A protein surface that mixes charged and nonpolar groups poses a double problem: a binder must cover the oily patches while compensating every polar group that it strips of water. The site studied here, on the bacterial large ribosomal subunit protein uL11, was such a surface, with loops rich in charged residues beside helices bearing aliphatic, aromatic and charged side chains. The binder was a nanobody.

Target sequence: MAKKITRTMKIMAMGGAASPAKLGQKLGPYGIGAKFCQDFNAKTGDRRDELVPCVLTIYEDKTFEIVLKTSPVTYLLKKATGIEKGSSGKTAVAHISKDEVKKIAEYKLPDLNVDSLDAAIRSVEGTAKSMGIIVD

Starting nanobody: QVQLVESGGGLVQAGGSLRLSCGASGTSFKVNIFGWYRQASGKQRELVASISILGFTNYADSVKGRFTISRDNAKNTVYLQMNSLKPEDTAVYYCKASLSRRSSLYAYWGQGTQVTVSS

Co-folded model of the target and the binder:
Amino acid sequence: MAKKITRTMKIMAMGGAASPAKLGQKLGPYGIGAKFCQDFNAKTGDRRDELVPCVLTIYEDKTFEIVLKTSPVTYLLKKATGIEKGSSGKTAVAHISKDEVKKIAEYKLPDLNVDSLDAAIRSVEGTAKSMGIIVD
Amino acid sequence: QVQLVESGGGLVQAGGSLRLSCGASGTSFKVNIFGWYRQASGKQRELVASISILGFTNYADSVKGRFTISRDNAKNTVYLQMNSLKPEDTAVYYCKASLSRRSSLYAYWGQGTQVTVSS
């Protein structure tokens, strides 16, 4: 018999570094905070330098499933360039090399709706441009 | 179907070296994250080292300075150079490859290769 879903939500945490202290407000109502952190950290210990999104499905019996996701392009661009905030003043200008863009494009290629690495590169460059990042 | 094939394990004297390799086949995409894990008899499997396609590495504290992880993206292959081996390094070593599909990461595991370090 299929378990009844209580909630589906998205959680983002650095790999290996989910903590009940940081997630208590989101997960406290469901009573799974400690178990979630243990499972997430066990599964993401090899991603400690990444922001790891996941989809969390919580069932009525207090069990849950997680689906780990790749890091967003915007996060990877911020990490590569060191920028940390958006356009409130439009004063943040940063540069990223073509080699770094290619690495991000290779990371995201299976996830992008494109048919070539060159198309993936153009997609990443477009996102960089929208964030005020110059590709050179 | 993605398959991982480990090689390079064996018996070695303490202080010696081994190089493990693991090739991923059955995909046209490069592996996002390779990892080497080990499981000693009666213990839980533990991360030894990992390397992402972006070049970031992680190492267990117990192997830092002695082990080096590297990858060859053209061959979709990961390596673990293990130097200054100790009897405590004796374990079955497993290759893990994480591959993306539609933004979800899926893990694939090799069958493991035995490393035995004699005193």

Residues were numbered sequentially along each chain, not by an antibody convention. All structures and binding changes were computed rather than measured. Each candidate was made from, and compared with, the best design so far, called the parent sequence.

## Candidate 1: S103G

The S103G variant was expected to bind about as tightly as the parent sequence. Ser103, in CDR3, had hydrogen-bonded through its backbone to the target's Thr70 and Asp111. Glycine kept these bonds and lost only the packing against Asp111, suggesting that the main chain did the work here. The replacement was not retained.

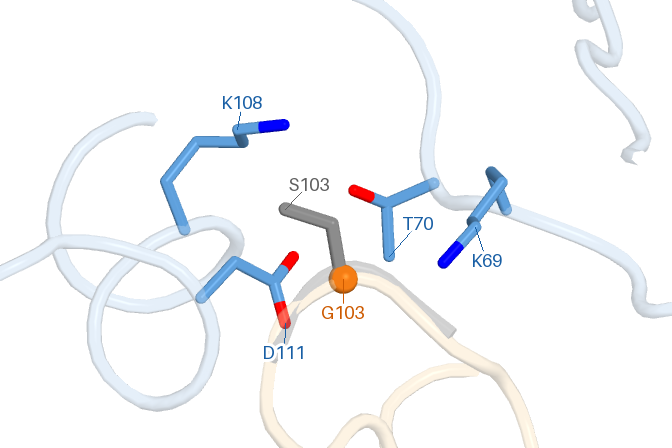
S103G is shown near target Thr70 and Asp111, with the old side chain gray, the new residue orange and target residues blue. Each close-up shows one of several predicted models, with close polar atoms joined by dashes; some don't hold up in repeat predictions, and the text doesn't count them.

## Candidate 2: F29H and F56L

Checked in silico, F29H with F56L looked like a large loss of binding. Phe29 in CDR1 had rested on target Pro110, and Phe56 in CDR2 on target Asp49 and Lys79. The variant could not be placed reliably on the target. A more polar ring at 29 or a smaller side chain at 56 might have weakened the packing, but their effects could not be separated. Both were discarded.

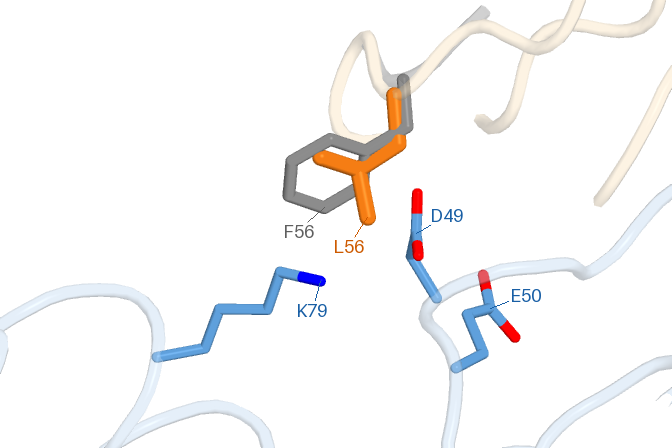
F56L is shown with target Asp49, Glu50 and Lys79.

## Candidate 3: L54I and F56W

When it came to L54I with F56W, predicted binding improved. In CDR2, Leu54 had touched target Lys103, Ile104 and Tyr107, whereas isoleucine touched Leu76 and Tyr107. Tryptophan at 56 kept the contact with target Lys79 and exchanged Asp49 for Leu76. Both new side chains thus reached a nonpolar helix residue, whose burial may have supplied the gain, although neither could be credited alone. This became the parent sequence.

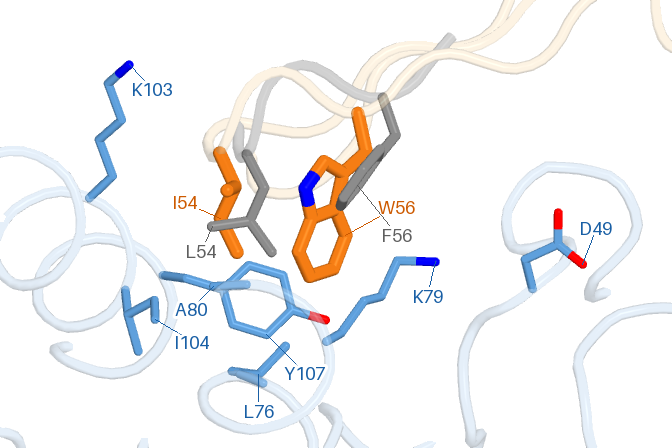
L54I and F56W are shown among target Leu76, Lys79, Ile104 and Tyr107.

## Candidate 4: S100I

The modelled interface after S100I was plausibly far less stable. Ser100 in CDR3 had lain against target Pro110 and hydrogen-bonded to Asp111, and no dependable arrangement emerged with isoleucine. Setting a branched hydrocarbon beside a carboxylate probably removed the bond and crowded the site. Serine stayed.

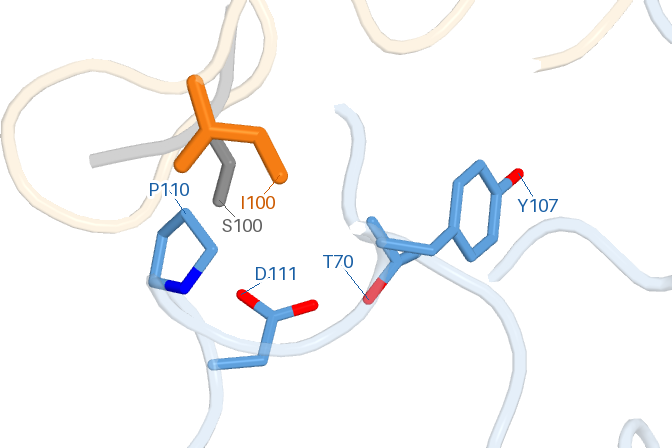
S100I is shown beside target Pro110 and Asp111.

## Candidate 5: I53L

In essence, I53L pushed predicted binding upward. In the parent sequence, Ile53 of CDR2 touched only target Tyr107, while leucine also reached Glu106. Moving the branch point one carbon outward may have let the side chain lie better along the helix. The replacement was carried forward.

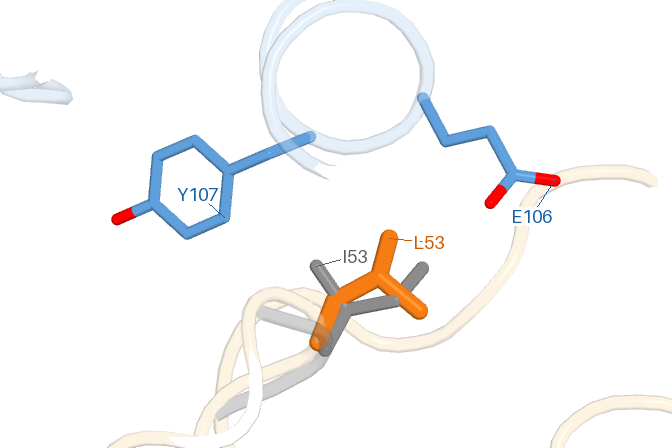
I53L is shown against target Glu106 and Tyr107.

## Candidate 6: W56S

One would have expected the W56S variant to bind more weakly than the parent sequence. In that parent, the indole of Trp56 spanned target Asp49, Leu76 and Lys79, whereas serine offered only a hydrogen bond to Asp49. That bond apparently could not repay the loss of broad packing, and tryptophan was kept.

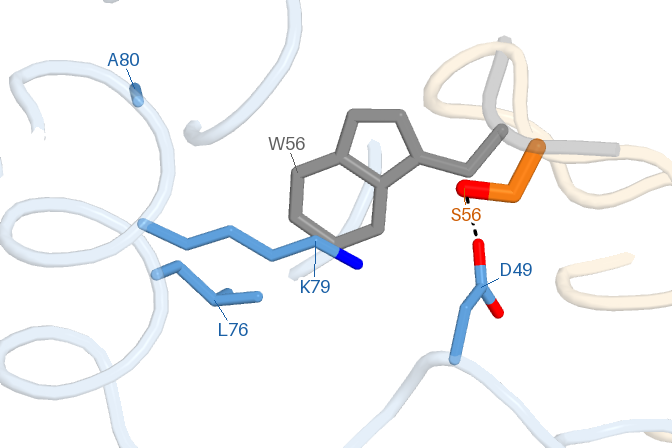
W56S is shown with target Asp49, Leu76 and Lys79.

## Candidate 7: S103L

On computation, S103L appeared to make little difference to binding. Leucine preserved the backbone bonds to target Thr70 and Asp111, along with the packing on Asp111, although the binder's Leu105 lost its packing against target Leu68. As with glycine, the side chain seemed to matter little. The parent sequence was unchanged.

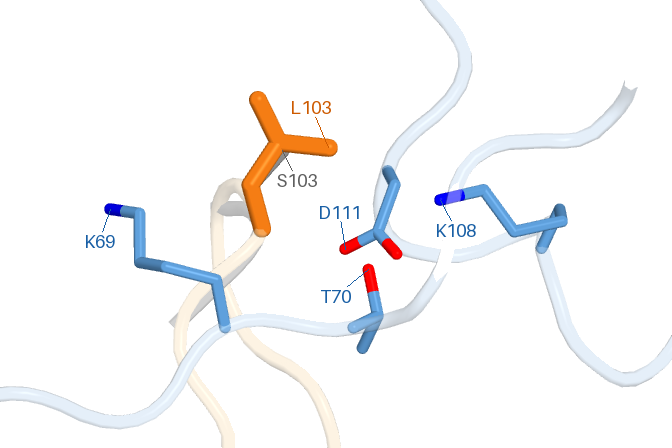
S103L is shown near target Lys69, Thr70 and Asp111.

## Candidate 8: L53I and S103G

With L53I and S103G together, predicted binding worsened. Isoleucine at 53 still touched target Glu106 and Tyr107, and glycine kept its backbone bonds while giving up packing on target Asp111, so the contacts explained little. Since S103G alone had been neutral and I53L favorable, the reversal at 53 was the likelier cause, perhaps through a subtle difference in fit. Neither replacement was kept.

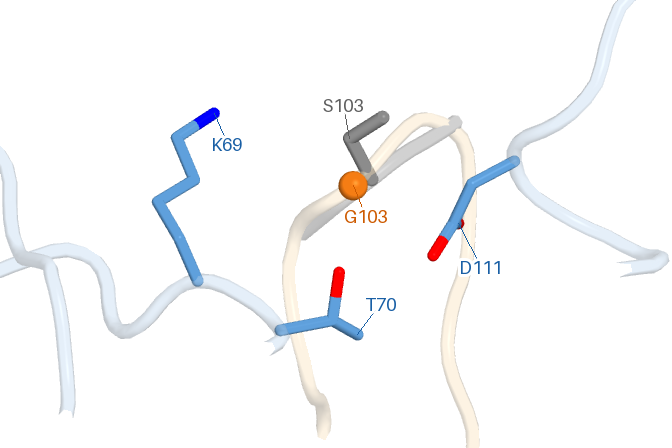
S103G is shown with target Lys69, Thr70 and Asp111.

## Candidate 9: S50I and L105Y

After S50I and L105Y, the interface was predicted to be much less stable. Ser50 in CDR2 had sat against target Asp46 and hydrogen-bonded to its backbone. Leu105 in CDR3 had nestled among target Arg47, Leu68, Lys69 and Thr70, pairing its backbone with that of Leu68. The variant's position on the target was uncertain. Either larger side chain might have obstructed these close approaches, and both were dropped.

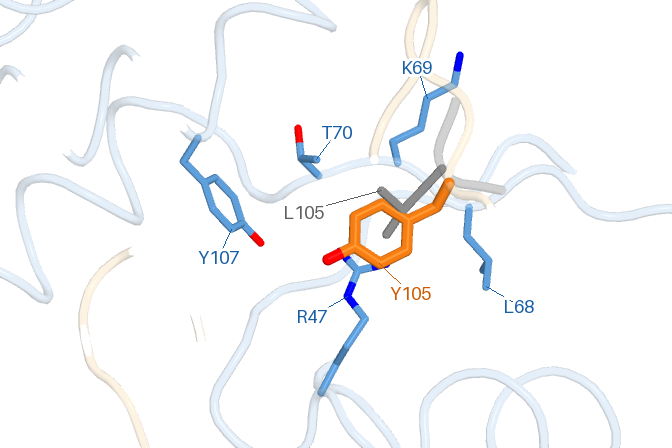
L105Y is shown among target Arg47, Leu68, Lys69 and Thr70.

## Candidate 10: F29A and I54L

Taken together, F29A and I54L moved computed binding essentially nowhere. Alanine at 29 lost the contact with target Pro110 and made no lasting substitute. Leucine at 54 kept target Leu76, Ile104 and Tyr107 and added Lys103, while the binder's Trp56 gained target Glu50. Either the ring at 29 contributed little or these gains offset its loss. The parent sequence kept Phe29 and Ile54.

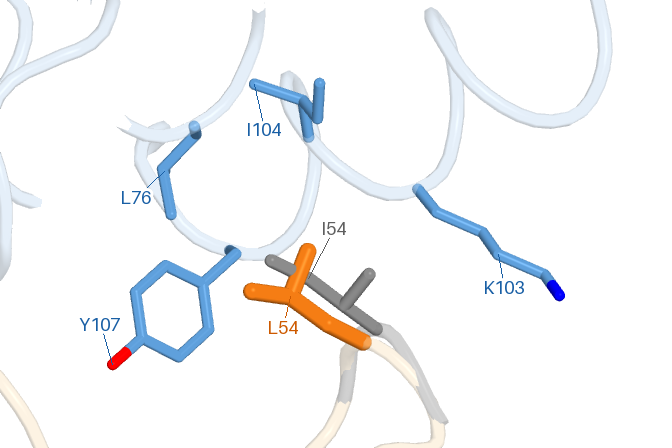
I54L is shown with target Leu76, Lys103, Ile104 and Tyr107.

## Candidate 11: L105G

The L105G variant was expected to bind far more weakly than the parent sequence. Glycine had no side chain to fill the space bordered by target Arg47 and Leu68 through Thr70, and no trustworthy complex was obtained. Its flexibility may also have disfavored the backbone pairing with target Leu68. Unlike position 103, this one seemed to need its side chain as well as its main chain. Leucine was retained.

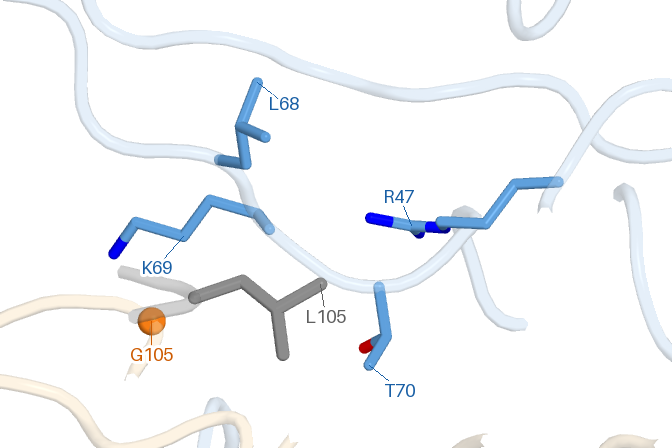
L105G is shown beside target Arg47, Leu68 and Thr70.

## Candidate 12: W56D

Examined in silico, W56D looked like a severe setback for binding. It removed the ring that had covered target Asp49, Leu76 and Lys79, and the new contacts could not be assigned with confidence. Aspartate fared worse than serine had, possibly because it added repulsion from target Asp49 and Glu50 to the loss of packing, despite the nearby lysine. It was rejected.

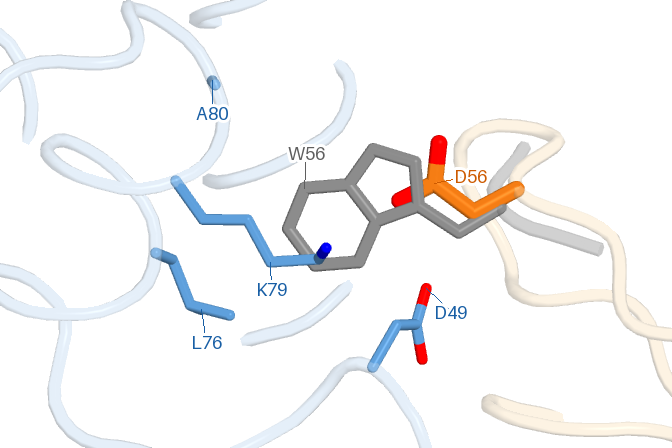
W56D is overlaid on the parent's pose near target Asp49, Leu76 and Lys79.

## Candidate 13: S50L

As for S50L, predicted binding became much worse. Leucine lacked the hydroxyl that had bonded to the backbone of target Asp46, and the variant found no convincing orientation. This replacement isolated position 50 and, in line with the earlier candidate containing S50I, suggested little tolerance for nonpolar bulk against this loop. Serine remained.

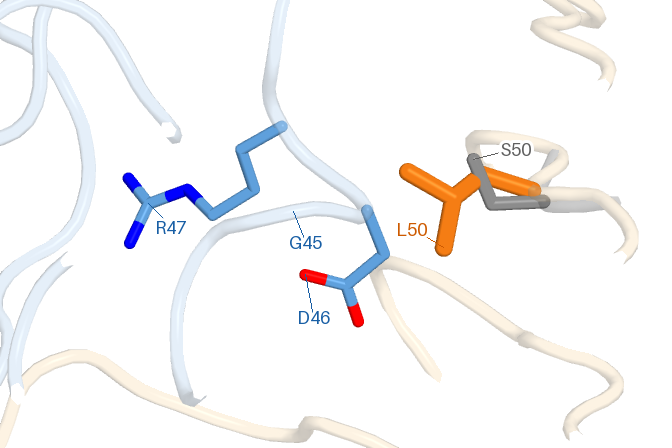
S50L is superimposed on the parent's pose beside target Gly45, Asp46 and Arg47.

## Candidate 14: I54W

The computed interface after I54W was plausibly far less stable. The binder's Ile54 had fitted among target Leu76, Ile104 and Tyr107, whereas tryptophan gave no reliable binding geometry. A recess that accepted either isoleucine or leucine was probably too small for an indole. The replacement was set aside.

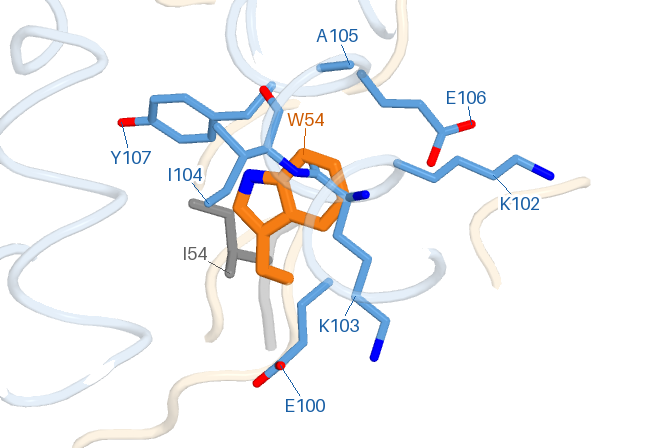
I54W is laid onto the parent's pose near target Lys103, Ile104 and Tyr107.

## Candidate 15: I33V, S52N and S103G

In sum, I33V, S52N and S103G pushed predicted binding upward. Valine at 33, in CDR1, kept isoleucine's contacts with target Asp46 and Arg47. The binder's Ser52 had made no persistent contact, but asparagine hydrogen-bonded to target Glu50, which the binder's Trp56 now touched too. Glycine at 103 kept its backbone bond to target Asp111 but lost the packing there and the bond to Thr70. The longer reach of asparagine was an attractive explanation, though no candidate tested it alone. All three replacements were carried forward.

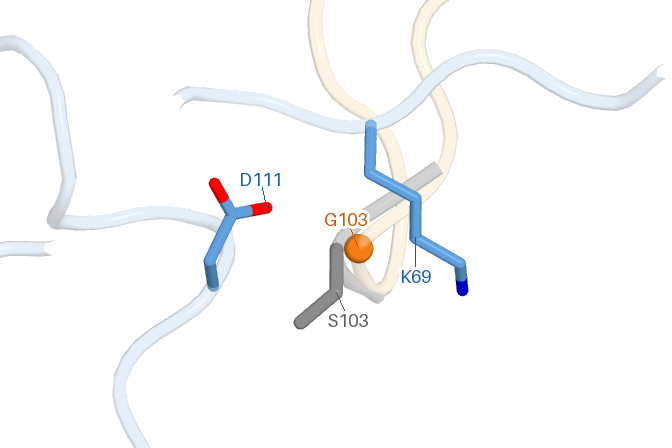
S103G is shown with target Lys69 and Asp111.

## What the target favored

Candidate 15 was the best design overall and was predicted to bind far better than the starting nanobody. It carried I33V, S52N, I53L, L54I, F56W and S103G.

Final sequence: QVQLVESGGGLVQAGGSLRLSCGASGTSFKVNVFGWYRQASGKQRELVASINLIGWTNYADSVKGRFTISRDNAKNTVYLQMNSLKPEDTAVYYCKASLSRRGSLYAYWGQGTQVTVSS

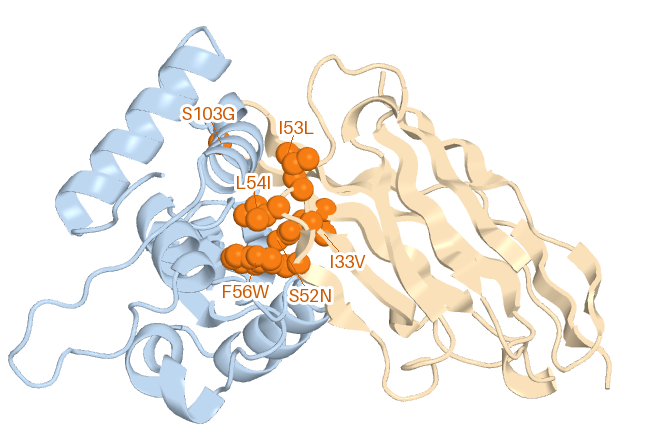
The whole complex is shown with the target pale blue, the binder pale orange and the side chains that differ from the start as orange spheres.

Against the target's helices, the predictions favored nonpolar CDR2 side chains of well-matched size: leucine at 53 beside target Tyr107, isoleucine or leucine at 54, and a broad aromatic ring at 56 over target Leu76 and Lys79. In CDR3 they favored leucine at 105, which combined packing with a backbone bond to the target's strand.

The target's acidic residues were best met by polar partners. Small serines at binder positions 50 and 100 bonded to the Asp46 backbone and to Asp111, respectively, and asparagine at 52 possibly helped at Glu50. The binder's Tyr37 and Lys96 also engaged target Asp46 but were never varied. Position 103 was permissive, and 29 may have been. The predictions argued against nonpolar bulk at 50 or 100, an oversized ring at 54, a small or acidic residue at 56, and removal of the side chain at 105.